Target, the DUF551 domain-containing protein from Devosia sp. MC521: MTDLRDIERLVNSADQWEPPTEAELAAAPLLEGWALIKDADDEDDLPVVMGIITGHPIVPDGTIHFGAECFAMDPDWTWIMTMARLYRLGEPIWANPGEVYGNDD

Starting nanobody, numbered sequentially along the chain: QVQLQESGGGLVQAGGSLRLSCAASGRTEIIDFMGWFRQAPGKEREFVAAVNKSSGTPYYADSVKGRFTISRDNAKNTVFLQMNSLKPEDTAVYYCAGIYATLIGGVIFLTFYWGKGTQVTVSS

Computed backbone of the complex, before any changes:
Amino acid sequence: MTDLRDIERLVNSADQWEPPTEAELAAAPLLEGWALIKDADDEDDLPVVMGIITGHPIVPDGTIHFGAECFAMDPDWTWIMTMARLYRLGEPIWANPGEVYGNDD
Amino acid sequence: QVQLQESGGGLVQAGGSLRLSCAASGRTEIIDFMGWFRQAPGKEREFVAAVNKSSGTPYYADSVKGRFTISRDNAKNTVFLQMNSLKPEDTAVYYCAGIYATLIGGVIFLTFYWGKGTQVTVSS
Repeated sequence: MTDLRDIERLVNSADQWEPPTEAELAAAPLLEGWALIKDADDEDDLPVVMGIITGHPIVPDGTIHFGAECFAMDPDWTWIMTMARLYRLGEPIWANPGEVYGNDD
Repeated sequence: QVQLQESGGGLVQAGGSLRLSCAASGRTEIIDFMGWFRQAPGKEREFVAAVNKSSGTPYYADSVKGRFTISRDNAKNTVFLQMNSLKPEDTAVYYCAGIYATLIGGVIFLTFYWGKGTQVTVSS
């Protein structure tokens, strides 16, 4: 189980899809403080994205939102495609280095 | 590698209270957050509450703020969810989660370890 393999898969898959247009990006909900989610017991599942959402058609702004399975991500991390919808990405969770925990290999 | 065991679920009347517990065992040193998610029939699993294991900072979904309180006992690797003013819409299976955060290639991954769940049913 390697998180790097999942990142490489998502970014490589972006080349297989038409990139979103400027209009599609402008209409897409924004996830701030985002992270990729994995289930420890299911290493082969596509990751899910989570974040604080703005501009979702149903979910109120400021909600901690979990999206659907992700299948392509911008190499510059400005957007991510999921089975449900396109999201714009703001700053990732724990962009402040003093609050990051975990195994940083 | 991390095992989670929930307890405290059950049937309660609206307006009542329950306290859920979740004990973590195994490689608990890797867990950065512990928390609670819930899933009602036919609905997606949703975030309820979490606590940063190191700092004790709690986080809540808007739907439960003011009614639910998460707390921890780090010496026992246990978190609690005190649920007050329960409503029928709180009926769900409640899952404990242990969350391991890693920074890989500049991306934060949250690896979730899930418990088996405990049923909470709130009758009117």

Every structure and binding effect described here was predicted by computation rather than measured.

## Mutant 1: F112M

Upon the F112M swap in the binder's CDR3 loop, the complex was predicted to form about as readily as with the starting design. Neither the aromatic ring nor the flexible methionine gave a reliable placement on the target, and the start remained the best design so far.

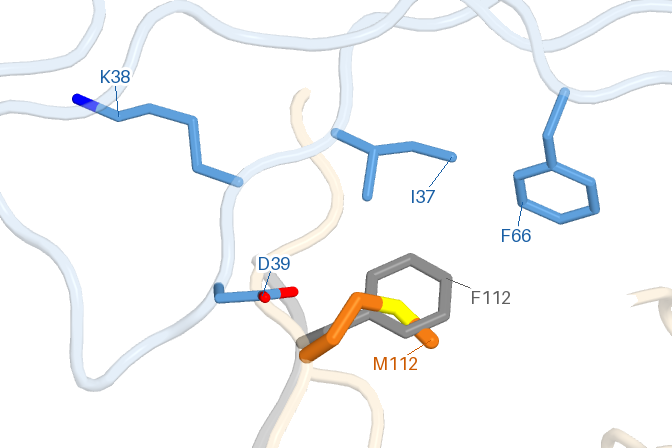
F112M near target I37, K38, D39 and F66, with the old side chain gray, the new one orange and target residues blue. These views use one predicted model apiece and draw its polar contacts as dashes; the text follows the consensus of the predictions, so the two can differ.

## Mutant 2: Y100F and I104G

The double CDR3 mutant Y100F/I104G was predicted to be affinity-lowering and was dropped. It removed a hydroxyl at one position and a branched side chain at the other. With no dependable complex before or after, neither swap could be singled out.

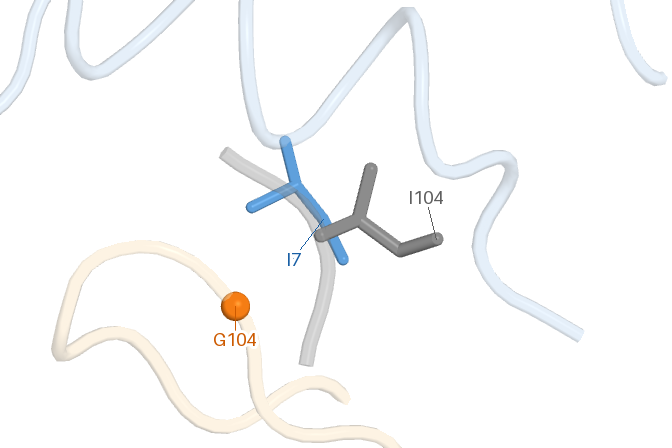
I104G near target I7, with the old binder laid onto the new pose.

## Mutant 3: Y100R

The Y100R mutant was expected to bind much as the best design so far did. Trading this CDR3 ring for a positive charge left the binder's placement unresolved, and tyrosine stayed.

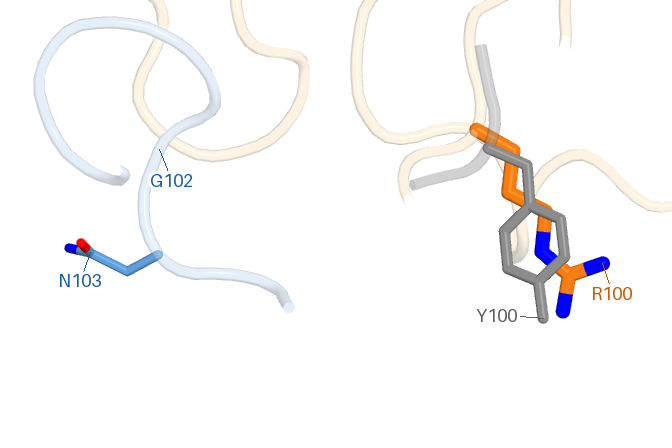
Y100R near target G102 and N103.

## Mutant 4: L103I

With L103I in CDR3, the modelled complex formed about as readily as before. The swap only moved a branch within a hydrophobic side chain, yielded no trustworthy contacts and was not kept.

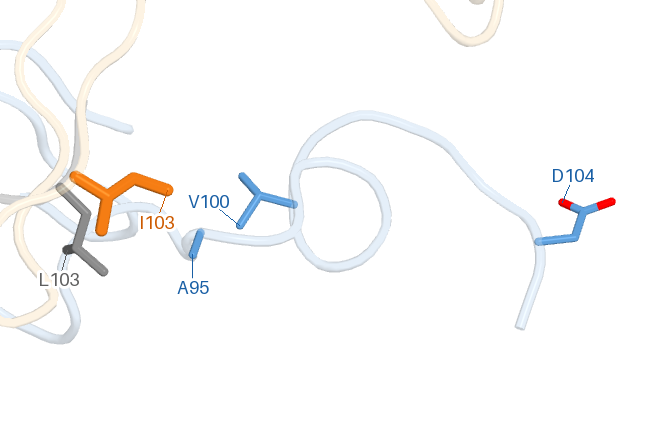
L103I near target A95, V100 and D104.

## Mutant 5: L103R

L103R was computed to be affinity-enhancing and became the best design so far. The binder now had a credible placement, although the long, charged arginine only grazed target Y101 and N103. Such faint contacts did not explain the gain.

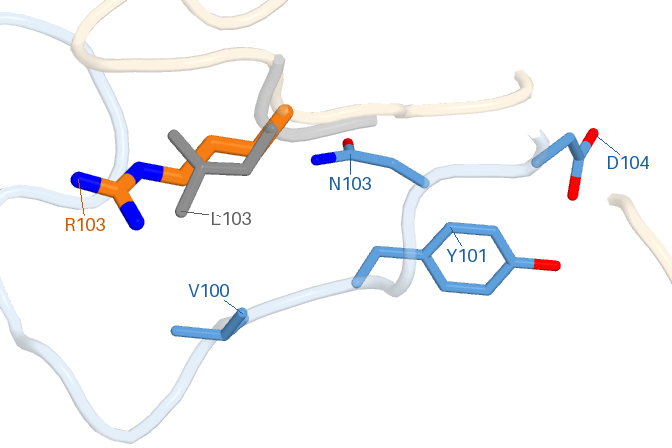
L103R near target V100, Y101, N103 and D104.

## Mutant 6: I108T

The I108T mutant was predicted to bind about as avidly as the best design so far and was not adopted. Both CDR3 residues lay against target A35, I93 and W94 and shared a backbone hydrogen bond with L36. Threonine added a hydrogen bond to the target's I93 backbone, perhaps offsetting its smaller hydrophobic surface, while binder D32 lost contact with target Y101.

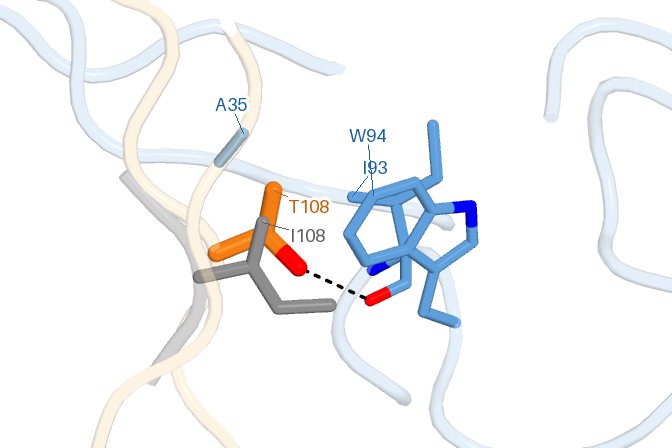
I108T near target A35, I93 and W94.

## Mutant 7: L110Y

Upon L110Y, the complex was predicted to form far less readily, so leucine stayed. This CDR3 residue had nestled against target A35, I37 and W94, with backbone hydrogen bonds to L36 and K38. Tyrosine left no reliable placement, possibly because its bulky ring could not fit while the backbones stayed paired.

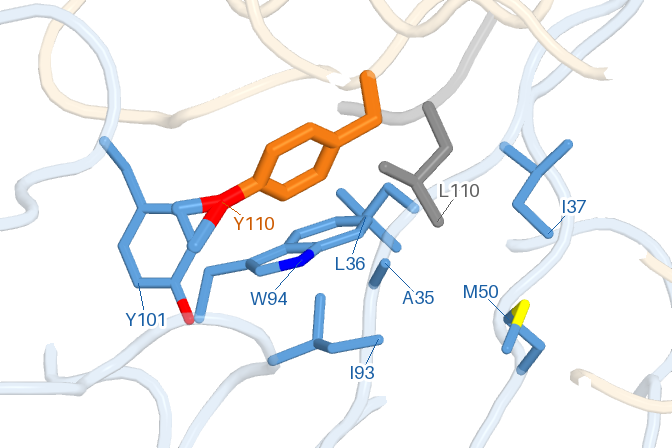
L110Y near target A35, L36, I37, M50 and W94.

## Mutant 8: F109L

F109L in CDR3 was predicted to be roughly affinity-preserving and was not carried forward here. Phenylalanine had contacted target D6, I7, L36 and K38. The smaller leucine met target D3, L36 and I37 as the binder shifted, apparently an even trade.

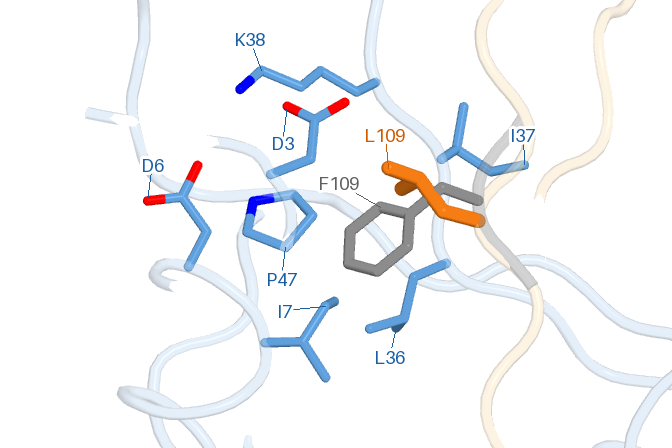
F109L near target D3, D6, I7, L36, I37 and K38.

## Mutant 9: I30L and F109T

The I30L/F109T mutant was expected to bind less avidly than the best design so far and was discarded. Binder I30 in CDR1 had made no lasting contact, whereas F109 had rested on target D6, I7, L36 and K38. The placement became uncertain, plausibly because small, polar threonine could not replace the ring, though neither swap was tested alone.

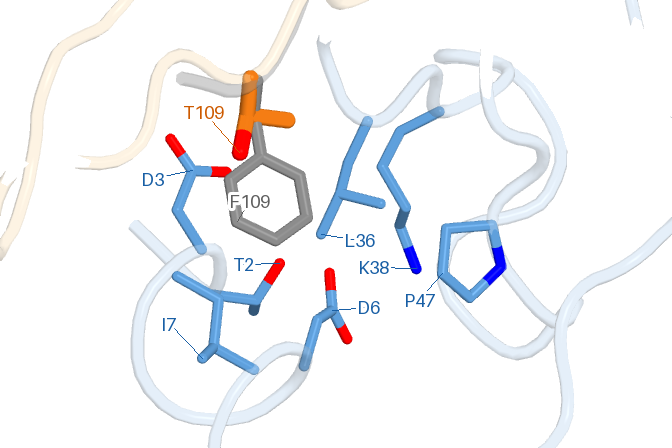
F109T near target D6, I7, L36 and K38.

## Mutant 10: L110S

With L110S, the modelled complex formed far less readily and had no dependable arrangement. Serine probably could not cover the hydrophobic patch of target A35, I37 and W94. Given the tyrosine result, both the size and the nonpolar character of the retained leucine seemed to matter.

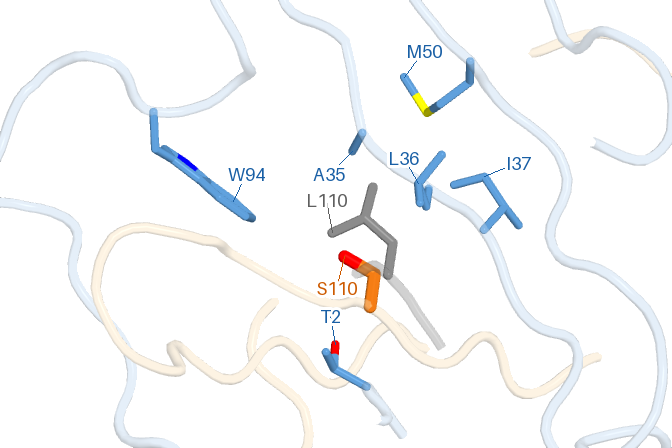
L110S laid onto the earlier design's pose, near target A35, I37, M50 and W94.

## Mutant 11: V107T

V107T in CDR3 was computed to be strongly affinity-lowering and was rejected. Valine had sat among target I7, W34, L36 and W77, whereas the mutant could not be placed reliably. Threonine has nearly the same shape, which suggested that burying a hydroxyl among these hydrophobic residues was costly.

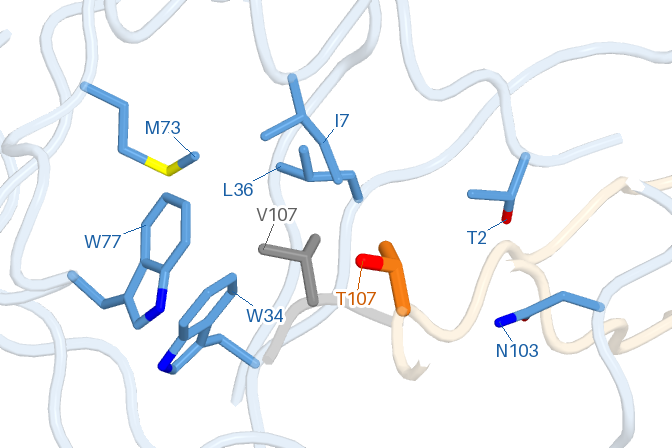
V107T laid onto the earlier design's pose, near target I7, W34, L36 and W77.

## Mutant 12: E29Y and G105L

The E29Y/G105L mutant was predicted to bind more avidly than the best design so far, and both swaps were kept. CDR1 position 29 made no consistent contact before or after. In CDR3, where glycine had also made none, L105 reached target I7 and formed a backbone hydrogen bond to W77. The binder shifted, and its D32 left target Y101. The new contacts pointed to G105L, but its contribution was not isolated.

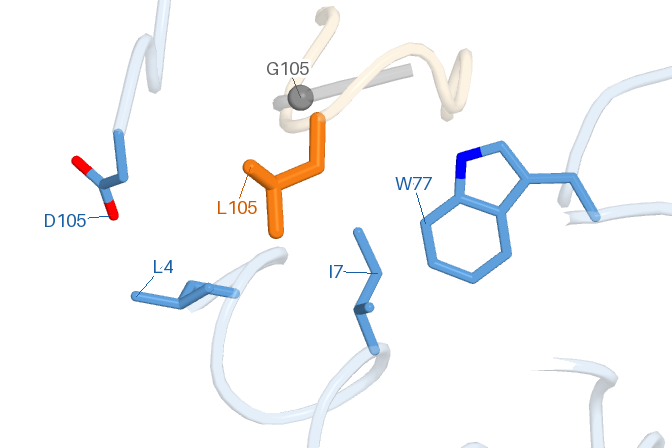
G105L near target L4, I7 and W77.

## Mutant 13: R103S and L110Y

Upon R103S and L110Y together, the complex was predicted to form far less readily, and neither was kept. Binder R103 had no stable contact by this stage, while L110 had lain against target A35, I37, M50 and W94. The loss of a credible placement echoed L110Y alone, leaving the effect of R103S unknown.

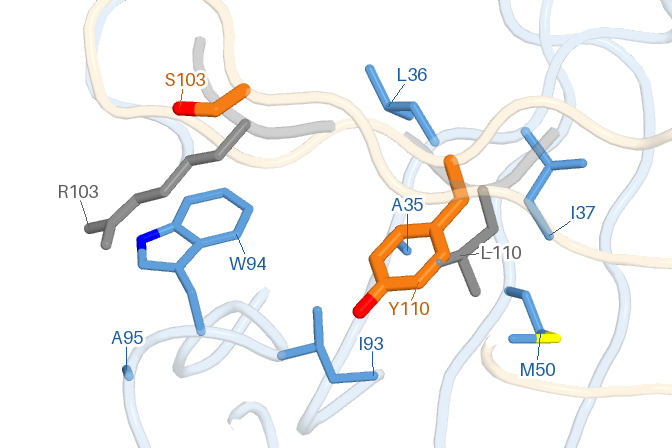
L110Y and R103S near target A35, I37, M50, W94 and A95.

## Mutant 14: Y113I

Y113I, at the end of CDR3, was predicted to be affinity-lowering, so tyrosine stayed. Its contact with target A40 dwindled to a light touch with isoleucine, and the binder moved. The shorter side chain may have lacked the ring's reach.

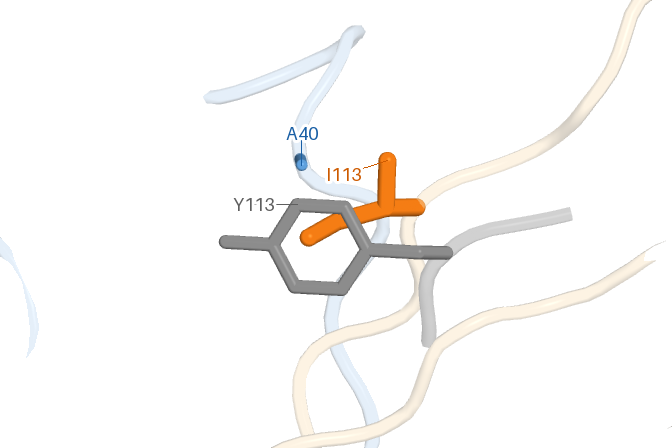
Y113I near target A40.

## Mutant 15: T111N

The T111N mutant was expected to bind much like the best design so far and was set aside. The CDR3 threonine had leaned on target A40, whereas the more polar asparagine only brushed D3, K38 and A40. The binder shifted and its Y113 gained contact with target D41, perhaps compensating.

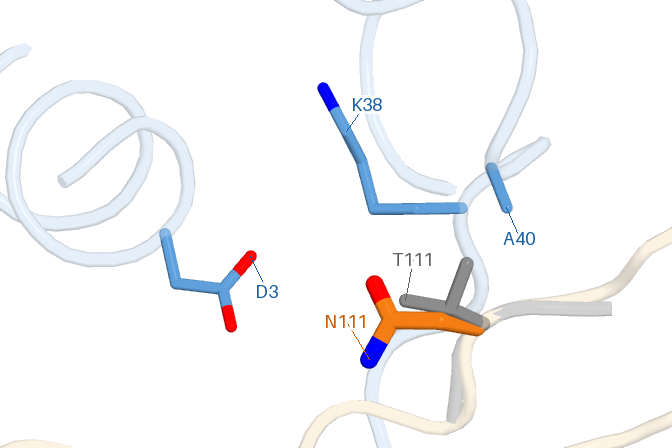
T111N near target D3, K38 and A40.

## Mutant 16: F109L

With F109L, now alongside E29Y and G105L, the modelled complex formed more readily, and this became the best design so far. Leucine kept target D3, L36 and K38, gave up D6 and I7, and added I37. Binder L105 gained contact with target E8, and binder W114 a hydrogen bond to target D39.

Hydrogen bonds from binder T102 to target D3 and from binder L105 to target W77 were lost, as was binder V107's contact with target I7. Since F109L had been neutral earlier, its benefit appeared to depend on the intervening swaps.

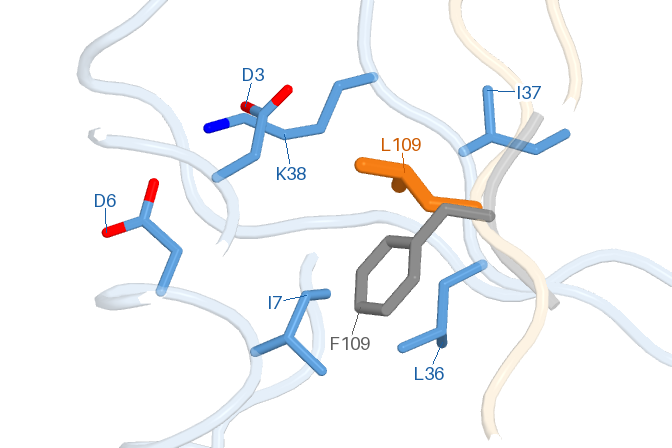
F109L near target D3, D6, I7, L36, I37 and K38.

## Mutant 17: T111I

T111I was computed to be roughly affinity-preserving and was not kept. Isoleucine rested on target A40 as threonine had, while binder R103 lost a hydrogen bond to the target's W94 backbone. The position seemed to tolerate both polar and hydrophobic residues.

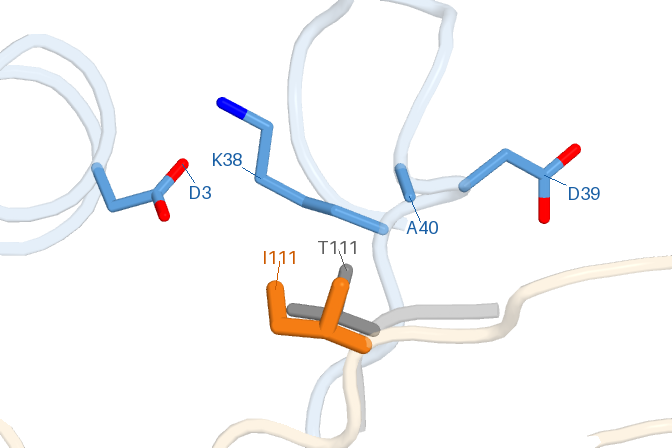
T111I near target D3, K38, D39 and A40.

## Mutant 18: I108L

The I108L mutant was predicted to bind less avidly than the best design so far and was dropped. Leucine retained target A35, I93 and the backbone bond with L36, but lost W94 as the binder shifted. Isoleucine and the earlier threonine both branch at the beta carbon and both reached that tryptophan, suggesting that shape mattered more than hydrophobicity here.

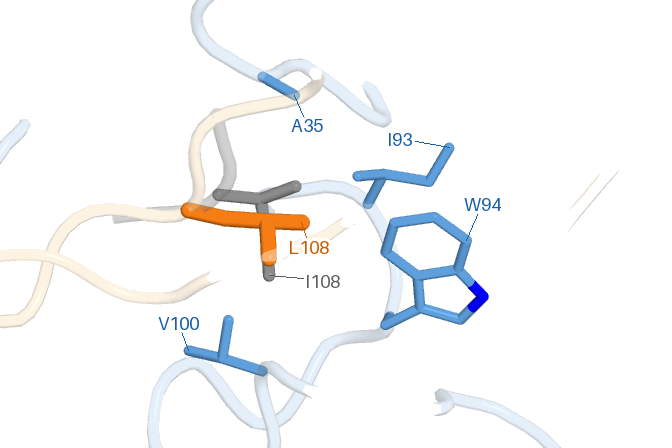
I108L near target A35, I93, W94 and V100.

## The final design and the target's preferences

The overall best was mutant 16, carrying E29Y, L103R, G105L and F109L: QVQLQESGGGLVQAGGSLRLSCAASGRTYIIDFMGWFRQAPGKEREFVAAVNKSSGTPYYADSVKGRFTISRDNAKNTVFLQMNSLKPEDTAVYYCAGIYATRILGVILLTFYWGKGTQVTVSS

It was predicted to bind far better than the start, with moderate confidence in its interface.

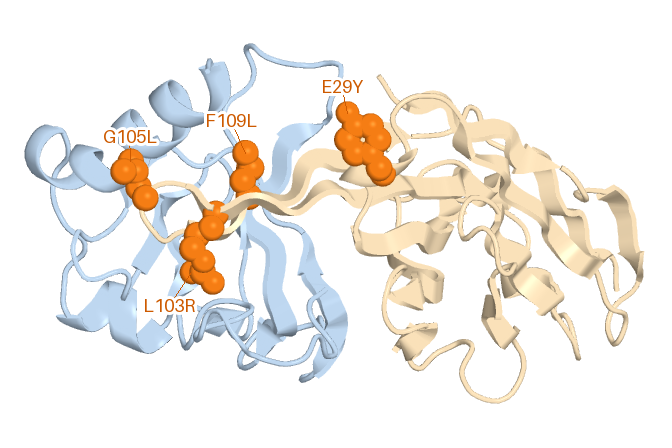
The whole final complex, with the target pale blue, the binder pale orange and side chains that differ from the start as orange spheres.

The predictions favored a largely hydrophobic CDR3 paired with a target strand, with binder I108, L110 and F112 making backbone hydrogen bonds along target L36, K38 and A40. Binder I104 and L105 covered the target helix around L4. Outside CDR3, binder F33 met target W94 and Y101, and framework F37 and F47 met target F66 and I64, respectively.

The favored binder side chains were a nonpolar valine at 107, a beta-branched residue at 108, leucine at 110 and tyrosine at 113. Arginine helped at 103 for unclear reasons, leucine helped at 109 once Y29 and L105 were present, and 111 was permissive. The models disfavored leucine at 108 and isoleucine at 113, and most strongly threonine at 107 and serine or tyrosine at 110.